Reshaping a nanobody's interface with a DUF4258 protein

The starting design is a 116-residue nanobody that rests against a helical stretch of its target, a DUF4258 domain-containing protein from Nitrospirota. All structures and binding effects here are predictions from computer models, not measurements.

Target sequence: MKPIRFSDHAKLQMVLRGAKEEEVTITIRSGKWEAAKMGKLQTKHQFDFNKASLTNKIFYKYKTIEPVFADESNEIVVVTVKVYYSNEEVKL

Starting nanobody: QVQLQESGGGLVQAGGSLRLSCVASGRISDDLVFVWFRQAPGKERKFVAAILGTATYYAESVKGRFTISRDNAKNTVHLQMNSLKPEDTAVYYCHSITVDGTDHYWGKGTQVTVSS

The two are predicted to dock like this:
């Protein structure tokens, strides 16, 4: 299984947006990969959350993790991570 | 286990510059994220800028005017604030977060006042 490496930019975005490394890893390994801009890939996964978001302190039921990554020959490189909070289920 | 002390605030006229410093002490690791927040009177605390290693991120309202940097030898994070506006008036807080998100530390804040 290809190792996953997180760039410093991805780590910074993960902390700021409330994504954990294990959530990103689950998302990449279990999701359907789709094309993103600039030859990158993306996928997403909705997690149960049921707490206040770190970004705006509002309560949400769900957190959706959407990493943007490169599939390189020897590793997967996470470039950034988008995070969405919601009270409705997201169709994945 | 980490203590943060801000300095460098003060009164400045619009268009001026200030340089804030945040000195970290205690158990400092390479995987601490440092964040500047600001809070104007009667308003919520708002994100300004963050740094991890060489990676930086800025609020849109400060891009091109503010620069965050870190001096690892001195365990100090700086916020260079140029082209200051009255709307930049706030108490500025240094905040640090471990990369795994488990530990959060706050400074006491430093006042920045920008007069027109």

Numbering is sequential along each chain, not by an antibody scheme. The binder's Val33 (CDR1) lies against target Leu12 and Val15, and its Ile97 (CDR3) also meets Val15. Binder Phe47 (framework), Ala50 and Tyr57 (both CDR2) gather around target Leu16. Also in CDR2, Leu52 covers target Lys11 and Leu12, while Ala55 meets target Asp8 and His9.

Every replacement is in the binder, and each variant is built on and compared with the current lead, the best design so far.

1. Problem: What does Gly53Lys do to predicted binding? Solution: It becomes much stronger. In CDR2, glycine hardly reaches target Asp8, whereas lysine packs against it. A long, positive side chain plausibly suits this acidic neighbor. This variant becomes the current lead.

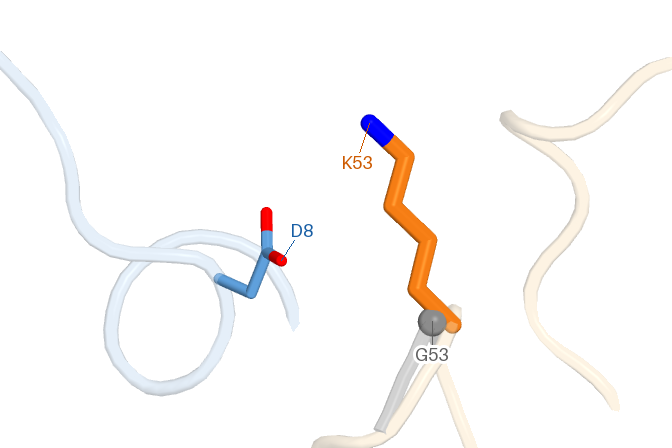
Gly53Lys beside target Asp8, with the old side chain gray, the new one orange and target residues blue. Here and below, any dashes link polar atoms that lie close in one sampled model; the text counts only contacts that most of the models share.

2. Problem: Are Val99Ser and Gly101Thr together a predicted gain, loss or wash? Solution: A large loss. In the lead's CDR3, Val99 only grazes target Val15 and Gly101 has no steady partner. The variant cannot be placed reliably on the target, which such sparse contacts do not explain. Neither replacement is kept.

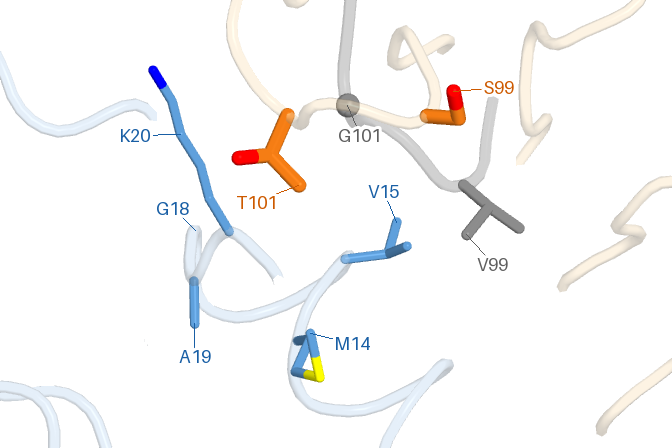
Gly101Thr and Val99Ser with target Met14, Val15 and Lys20.

3. Problem: True or false: with Ile51Thr, Leu52Ile, Ala55Asn and Tyr57Ile, predicted binding falls below the current lead's. Solution: True, far below, with no dependable pose. These CDR2 replacements alter the residues covering target Asp8, Lys11, Leu12 and Leu16. Side chains that branch near the backbone may fit poorly at 52 and 57, but no single cause is isolated. The lead stands.

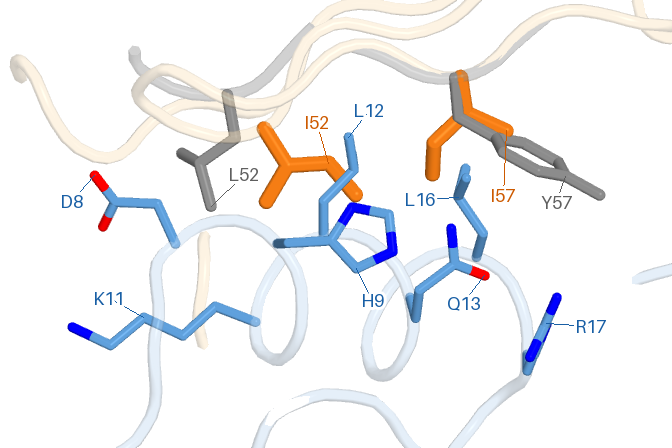
Tyr57Ile and Leu52Ile near target Lys11, Leu12 and Leu16, with the variant laid onto the lead's pose.

4. Problem: Are Ala50Leu, Ile51Val, Lys53Glu and Ile97Pro likely to reinforce the interaction? Solution: No, they are predicted to undermine it severely, leaving the pose uncertain. Leucine may crowd target Leu16, glutamate may repel target Asp8, and proline may distort CDR3 beside target Val15. Any of these could contribute, and the whole set is dropped.

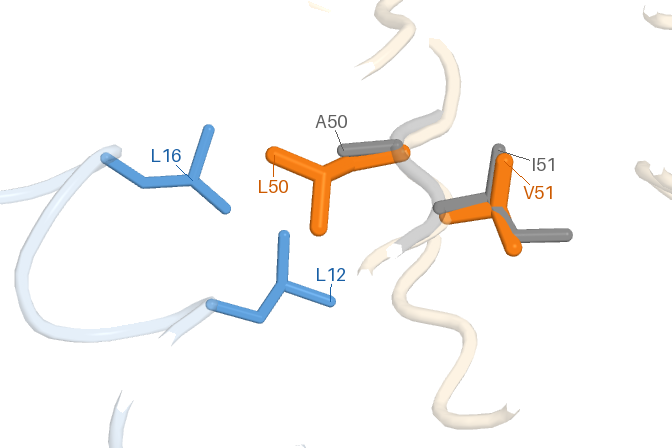
Ala50Leu and Ile51Val near target Leu12 and Leu16, with the variant laid onto the lead's pose.

5. Problem: How does Val99Ser alone affect predicted binding? Solution: It becomes much weaker, and no convincing pose emerges. This replacement is therefore enough to unsettle the current lead, and may account for variant 2. Valine's faint contact with target Val15 does not explain so large an effect. Val99 stays.

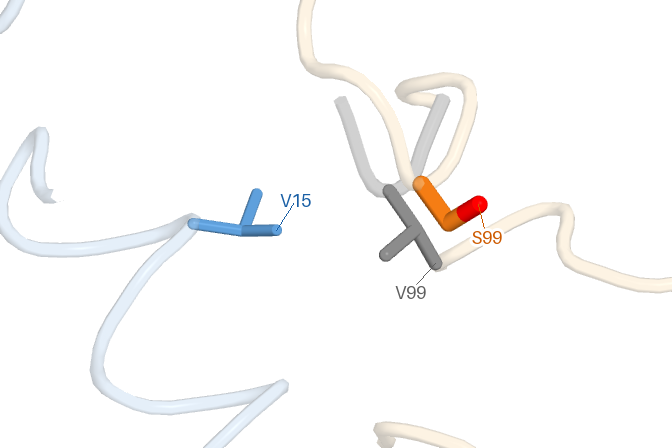
Val99Ser near target Val15, with the variant laid onto the lead's pose.

6. Problem: A quick check on Lys53Tyr: gain, loss or wash? Solution: A predicted loss. Tyrosine still packs against target Asp8 but has no positive charge. Contact alone thus seems insufficient, suggesting that lysine's charge is part of its advantage. Lys53 stays.

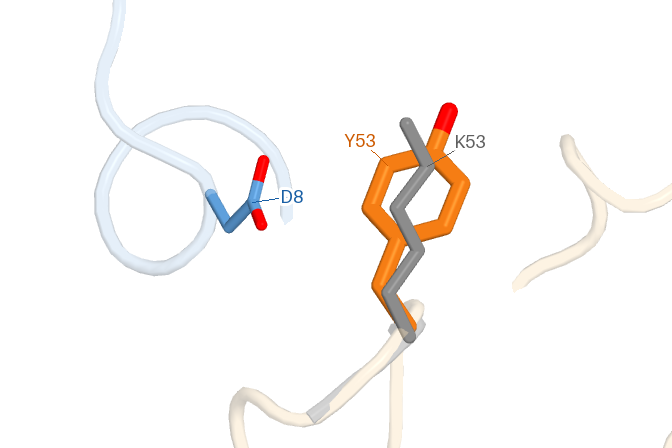
Lys53Tyr beside target Asp8.

7. Problem: True or false: with Asp31Glu and Val99Ser, the binder is predicted to bind less well than the current lead. Solution: True, much less well. Asp31 in CDR1 has no steady target contact, and lengthening it does not offset the serine in CDR3. As in variant 5, no reliable pose results, and the lead is unchanged.

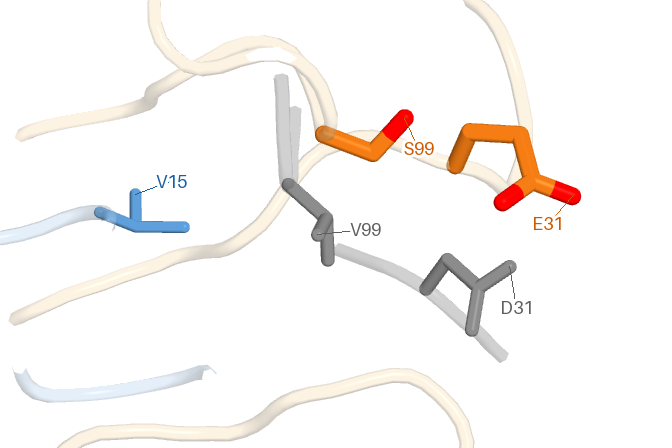
Val99Ser and Asp31Glu with target Val15.

8. Problem: Is Tyr57Phe likely to strengthen the interaction? Solution: No, predicted binding stays about the same. Either ring lies against target Leu16, so the aromatic surface appears to matter more than the hydroxyl. The lead retains Tyr57.

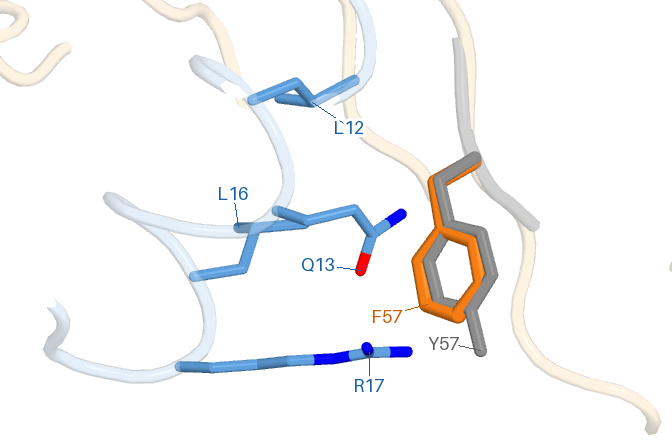
Tyr57Phe among target Leu12, Gln13, Leu16 and Arg17.

9. Problem: What follows for predicted binding from Val35Tyr, Ala50Ser, Leu52Phe and Tyr57Asp? Solution: It weakens greatly, with no trustworthy pose. Positions 50 and 57 bring polar or charged groups to the oily target Leu16. Large rings arrive at 35 in CDR1, also near Leu16, and at 52, over target Lys11 and Leu12. Chemical mismatch and crowding are both plausible, and nothing carries forward.

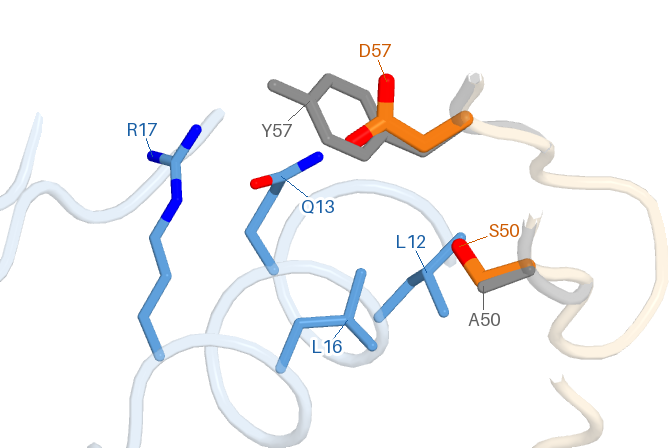
Tyr57Asp and Ala50Ser near target Leu12 and Leu16, with the variant laid onto the lead's pose.

10. Problem: Do Ile51Tyr, Leu52Ser, Val99Pro and Gly101Asn add up to a predicted gain, loss or wash? Solution: A heavy loss, and the binder's placement is unresolved. Serine offers little of leucine's cover for target Lys11 and Leu12, while proline restricts the CDR3 backbone. Their effects cannot be separated from those of the other replacements. The lead holds.

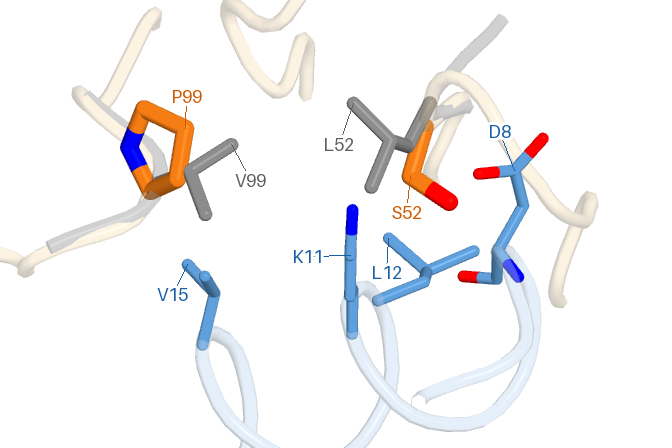
Leu52Ser and Val99Pro near target Lys11, Leu12 and Val15, with the variant laid onto the lead's pose.

11. Problem: True or false: with Ala55Val, Ile97Ala, Asp100Thr and Gly101Thr, predicted binding is poorer than the current lead's. Solution: False, it is better. Val55 meets target His9 as well as Asp8, while Ala97 gives up most of its contact with target Val15. Positions 100 and 101, previously without steady partners, now engage: Thr100 rests on target Glu21, and Thr101 makes a backbone hydrogen bond with target Lys20. Elsewhere, binder Asp31 gains a salt bridge to target Lys11, and binder Val35 and Ala50 gain packing on target Leu16 and Leu12, respectively. A smaller residue at 97 and less negative charge near Glu21 may let CDR3 settle closer, though the credit belongs to the set. All four enter the new lead.

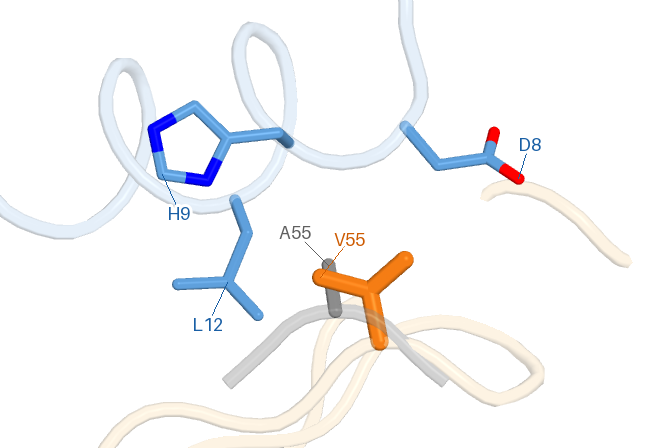
Ala55Val beside target Asp8, His9 and Leu12.

12. Problem: Should Leu52Asn and Tyr57Phe be expected to reinforce the interaction? Solution: No, they are predicted to weaken it sharply. Leu52 covers target Asp8, Lys11 and Leu12, but asparagine only brushes target Val15. The ring at 57 moves from target Leu12 and Leu16 to Lys11, Met14 and Val15. The lead's salt bridges, binder Asp31 to target Lys11 and binder Lys53 to target Asp8, disappear. Tyr57Phe was neutral in an earlier lead, so the polar residue at 52 is the likelier cause. Both are discarded.

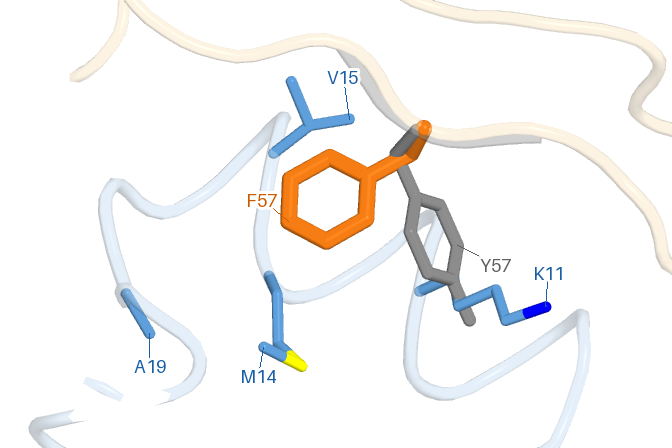
Tyr57Phe near target Lys11, Met14 and Val15, with the lead laid onto the variant's pose.

13. Problem: What consequence does Val33Thr have for predicted binding? Solution: Essentially none. Threonine keeps the contact with target Val15, though not with Leu12. Its valine-like shape may suffice, especially as other binder residues cover Leu12 in the lead. Val33 stays.

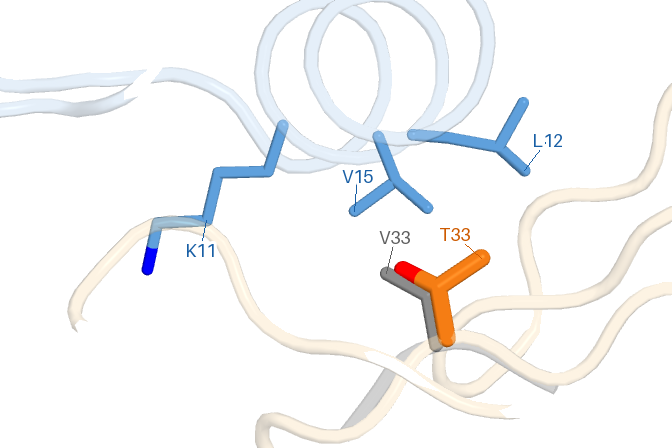
Val33Thr beside target Lys11, Leu12 and Val15.

14. Problem: Is Thr56Met a gain, loss or wash? Solution: A predicted wash. This CDR2 threonine just skims target Leu12, and methionine finds no steady partner, so the extra hydrophobic surface apparently goes unused. Thr56 stays.

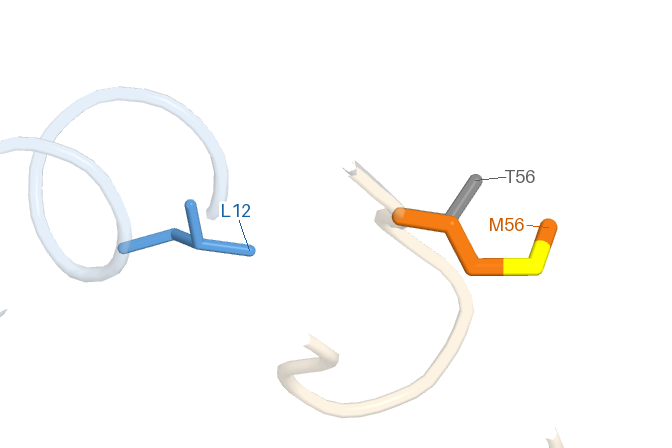
Thr56Met near target Leu12.

15. Problem: True or false: with Asp31Glu and Val99Ser, the binder is predicted to hold the target less well than the current lead does. Solution: False, predicted binding improves. Glu31 preserves the salt bridge to target Lys11. In this lead, Val99 already lies against target Lys11 and Met14 and shares a backbone-to-backbone hydrogen bond with target Glu21. Serine keeps all this and adds packing and further hydrogen bonding with Glu21. The same pair fared badly in variant 7, so variant 11 has probably positioned CDR3 where a hydroxyl is useful. Both replacements join the lead, their separate shares unknown.

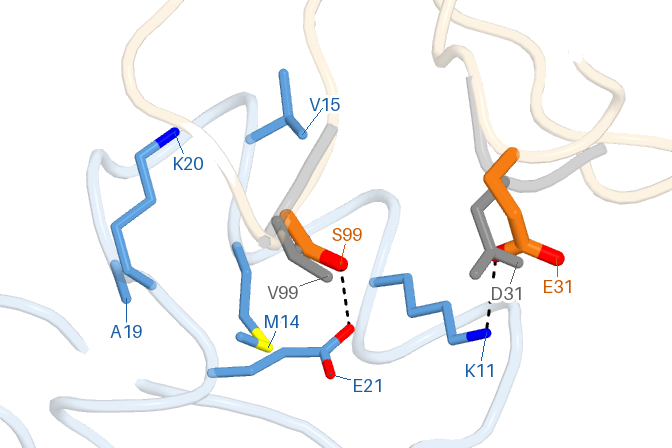
Val99Ser and Asp31Glu with target Lys11, Met14 and Glu21.

16. Problem: Are Glu31Val, Ala50Val, Ala97Val and Thr98Ala likely to tighten the interaction? Solution: No, predicted binding drops steeply and no pose is credible. Val31 cannot form a salt bridge with target Lys11. Added bulk may crowd target Leu12 and Leu16 at position 50, or target Val15 at 97. Thr98 makes a backbone hydrogen bond with target Lys20, which could also be disturbed. The causes remain entangled, and the lead stands.

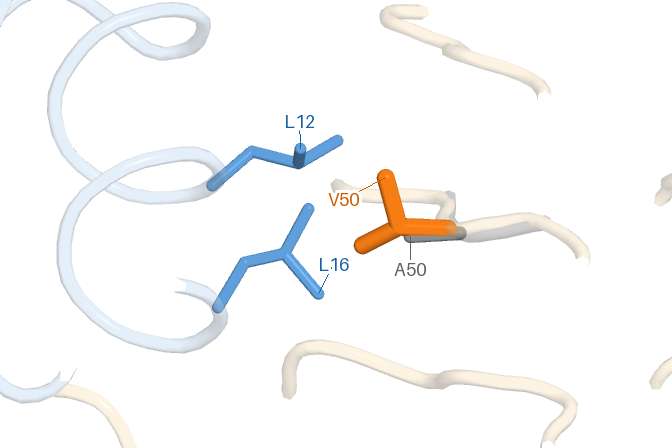
Ala50Val near target Leu12 and Leu16, with the variant laid onto the lead's pose.

17. Problem: How do Glu31Asp, Ala97Asp, Ser99Gly and Thr102Ile affect predicted binding? Solution: It becomes far weaker, and the binder adopts a different pose. Asp31 pairs with target Arg17 and Lys82 instead of Lys11, and Asp97 hydrogen-bonds to target His9 and Gln13. Gly99 trades target Glu21 for a backbone hydrogen bond with Thr80, while Ile102 lands on target Lys37 and Met38. Aspartate at 31 suited earlier leads, so suspicion falls on CDR3, perhaps the new charge beside target Val15 or the lost hydroxyl at 99. None is kept.

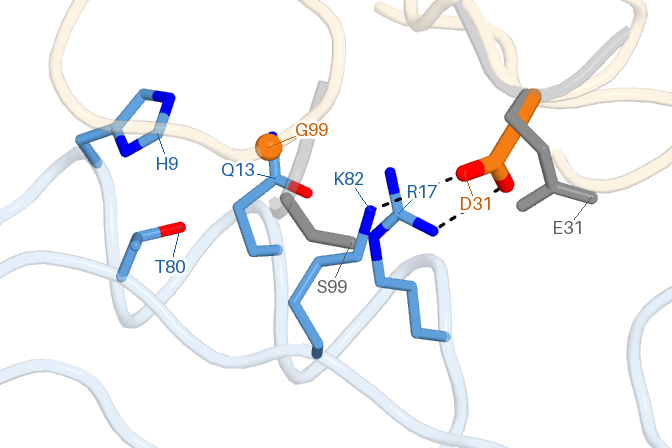
Ser99Gly and Glu31Asp with target Arg17, Thr80 and Lys82, the lead being laid onto the variant's pose.

The best design overall is variant 15, carrying Asp31Glu, Gly53Lys, Ala55Val, Ile97Ala, Val99Ser, Asp100Thr and Gly101Thr. It is predicted to bind far better than the starting nanobody, with a confidently modelled interface.

Final nanobody: QVQLQESGGGLVQAGGSLRLSCVASGRISDELVFVWFRQAPGKERKFVAAILKTVTYYAESVKGRFTISRDNAKNTVHLQMNSLKPEDTAVYYCHSATSTTTDHYWGKGTQVTVSS

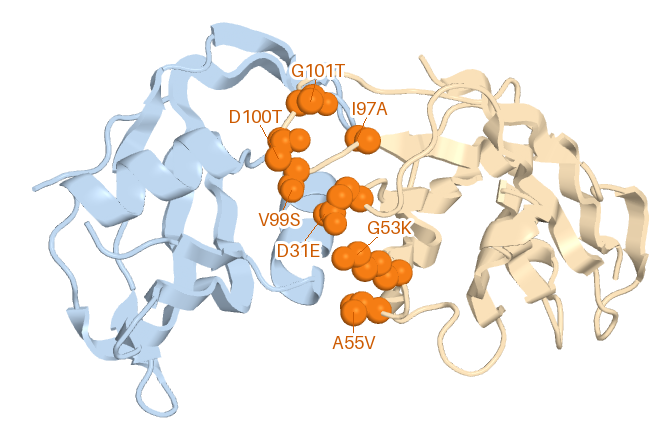
The final complex, with the target pale blue, the binder pale orange and side chains that differ from the start as orange spheres.

What does this target want from a binder? The predictions favor a largely nonpolar cover for target Leu12, Val15 and Leu16, supplied by binder Val33, Val35, Phe47, Ala50, Leu52 and an aromatic ring at 57. Threonine is tolerated at 33, and position 56 seems to contribute little. Around this patch they favor complementary charges: binder Lys53 opposite target Asp8, and an acidic residue at 31 opposite target Lys11, with binder Val55 resting on target Asp8 and His9. In CDR3, they favor Ala97 together with small polar residues from 98 to 101, which engage target Lys20 and Glu21, largely through backbone hydrogen bonds.

The predictions argue against giving up the positive charge at 53. More tentatively, since the evidence comes from combined replacements, they disfavor changing Leu52, enlarging Ala50, placing charge against the hydrophobic patch or putting proline in CDR3. Serine at 99 is favored only in the company of the other late replacements, so its value has to be judged with the surrounding loop.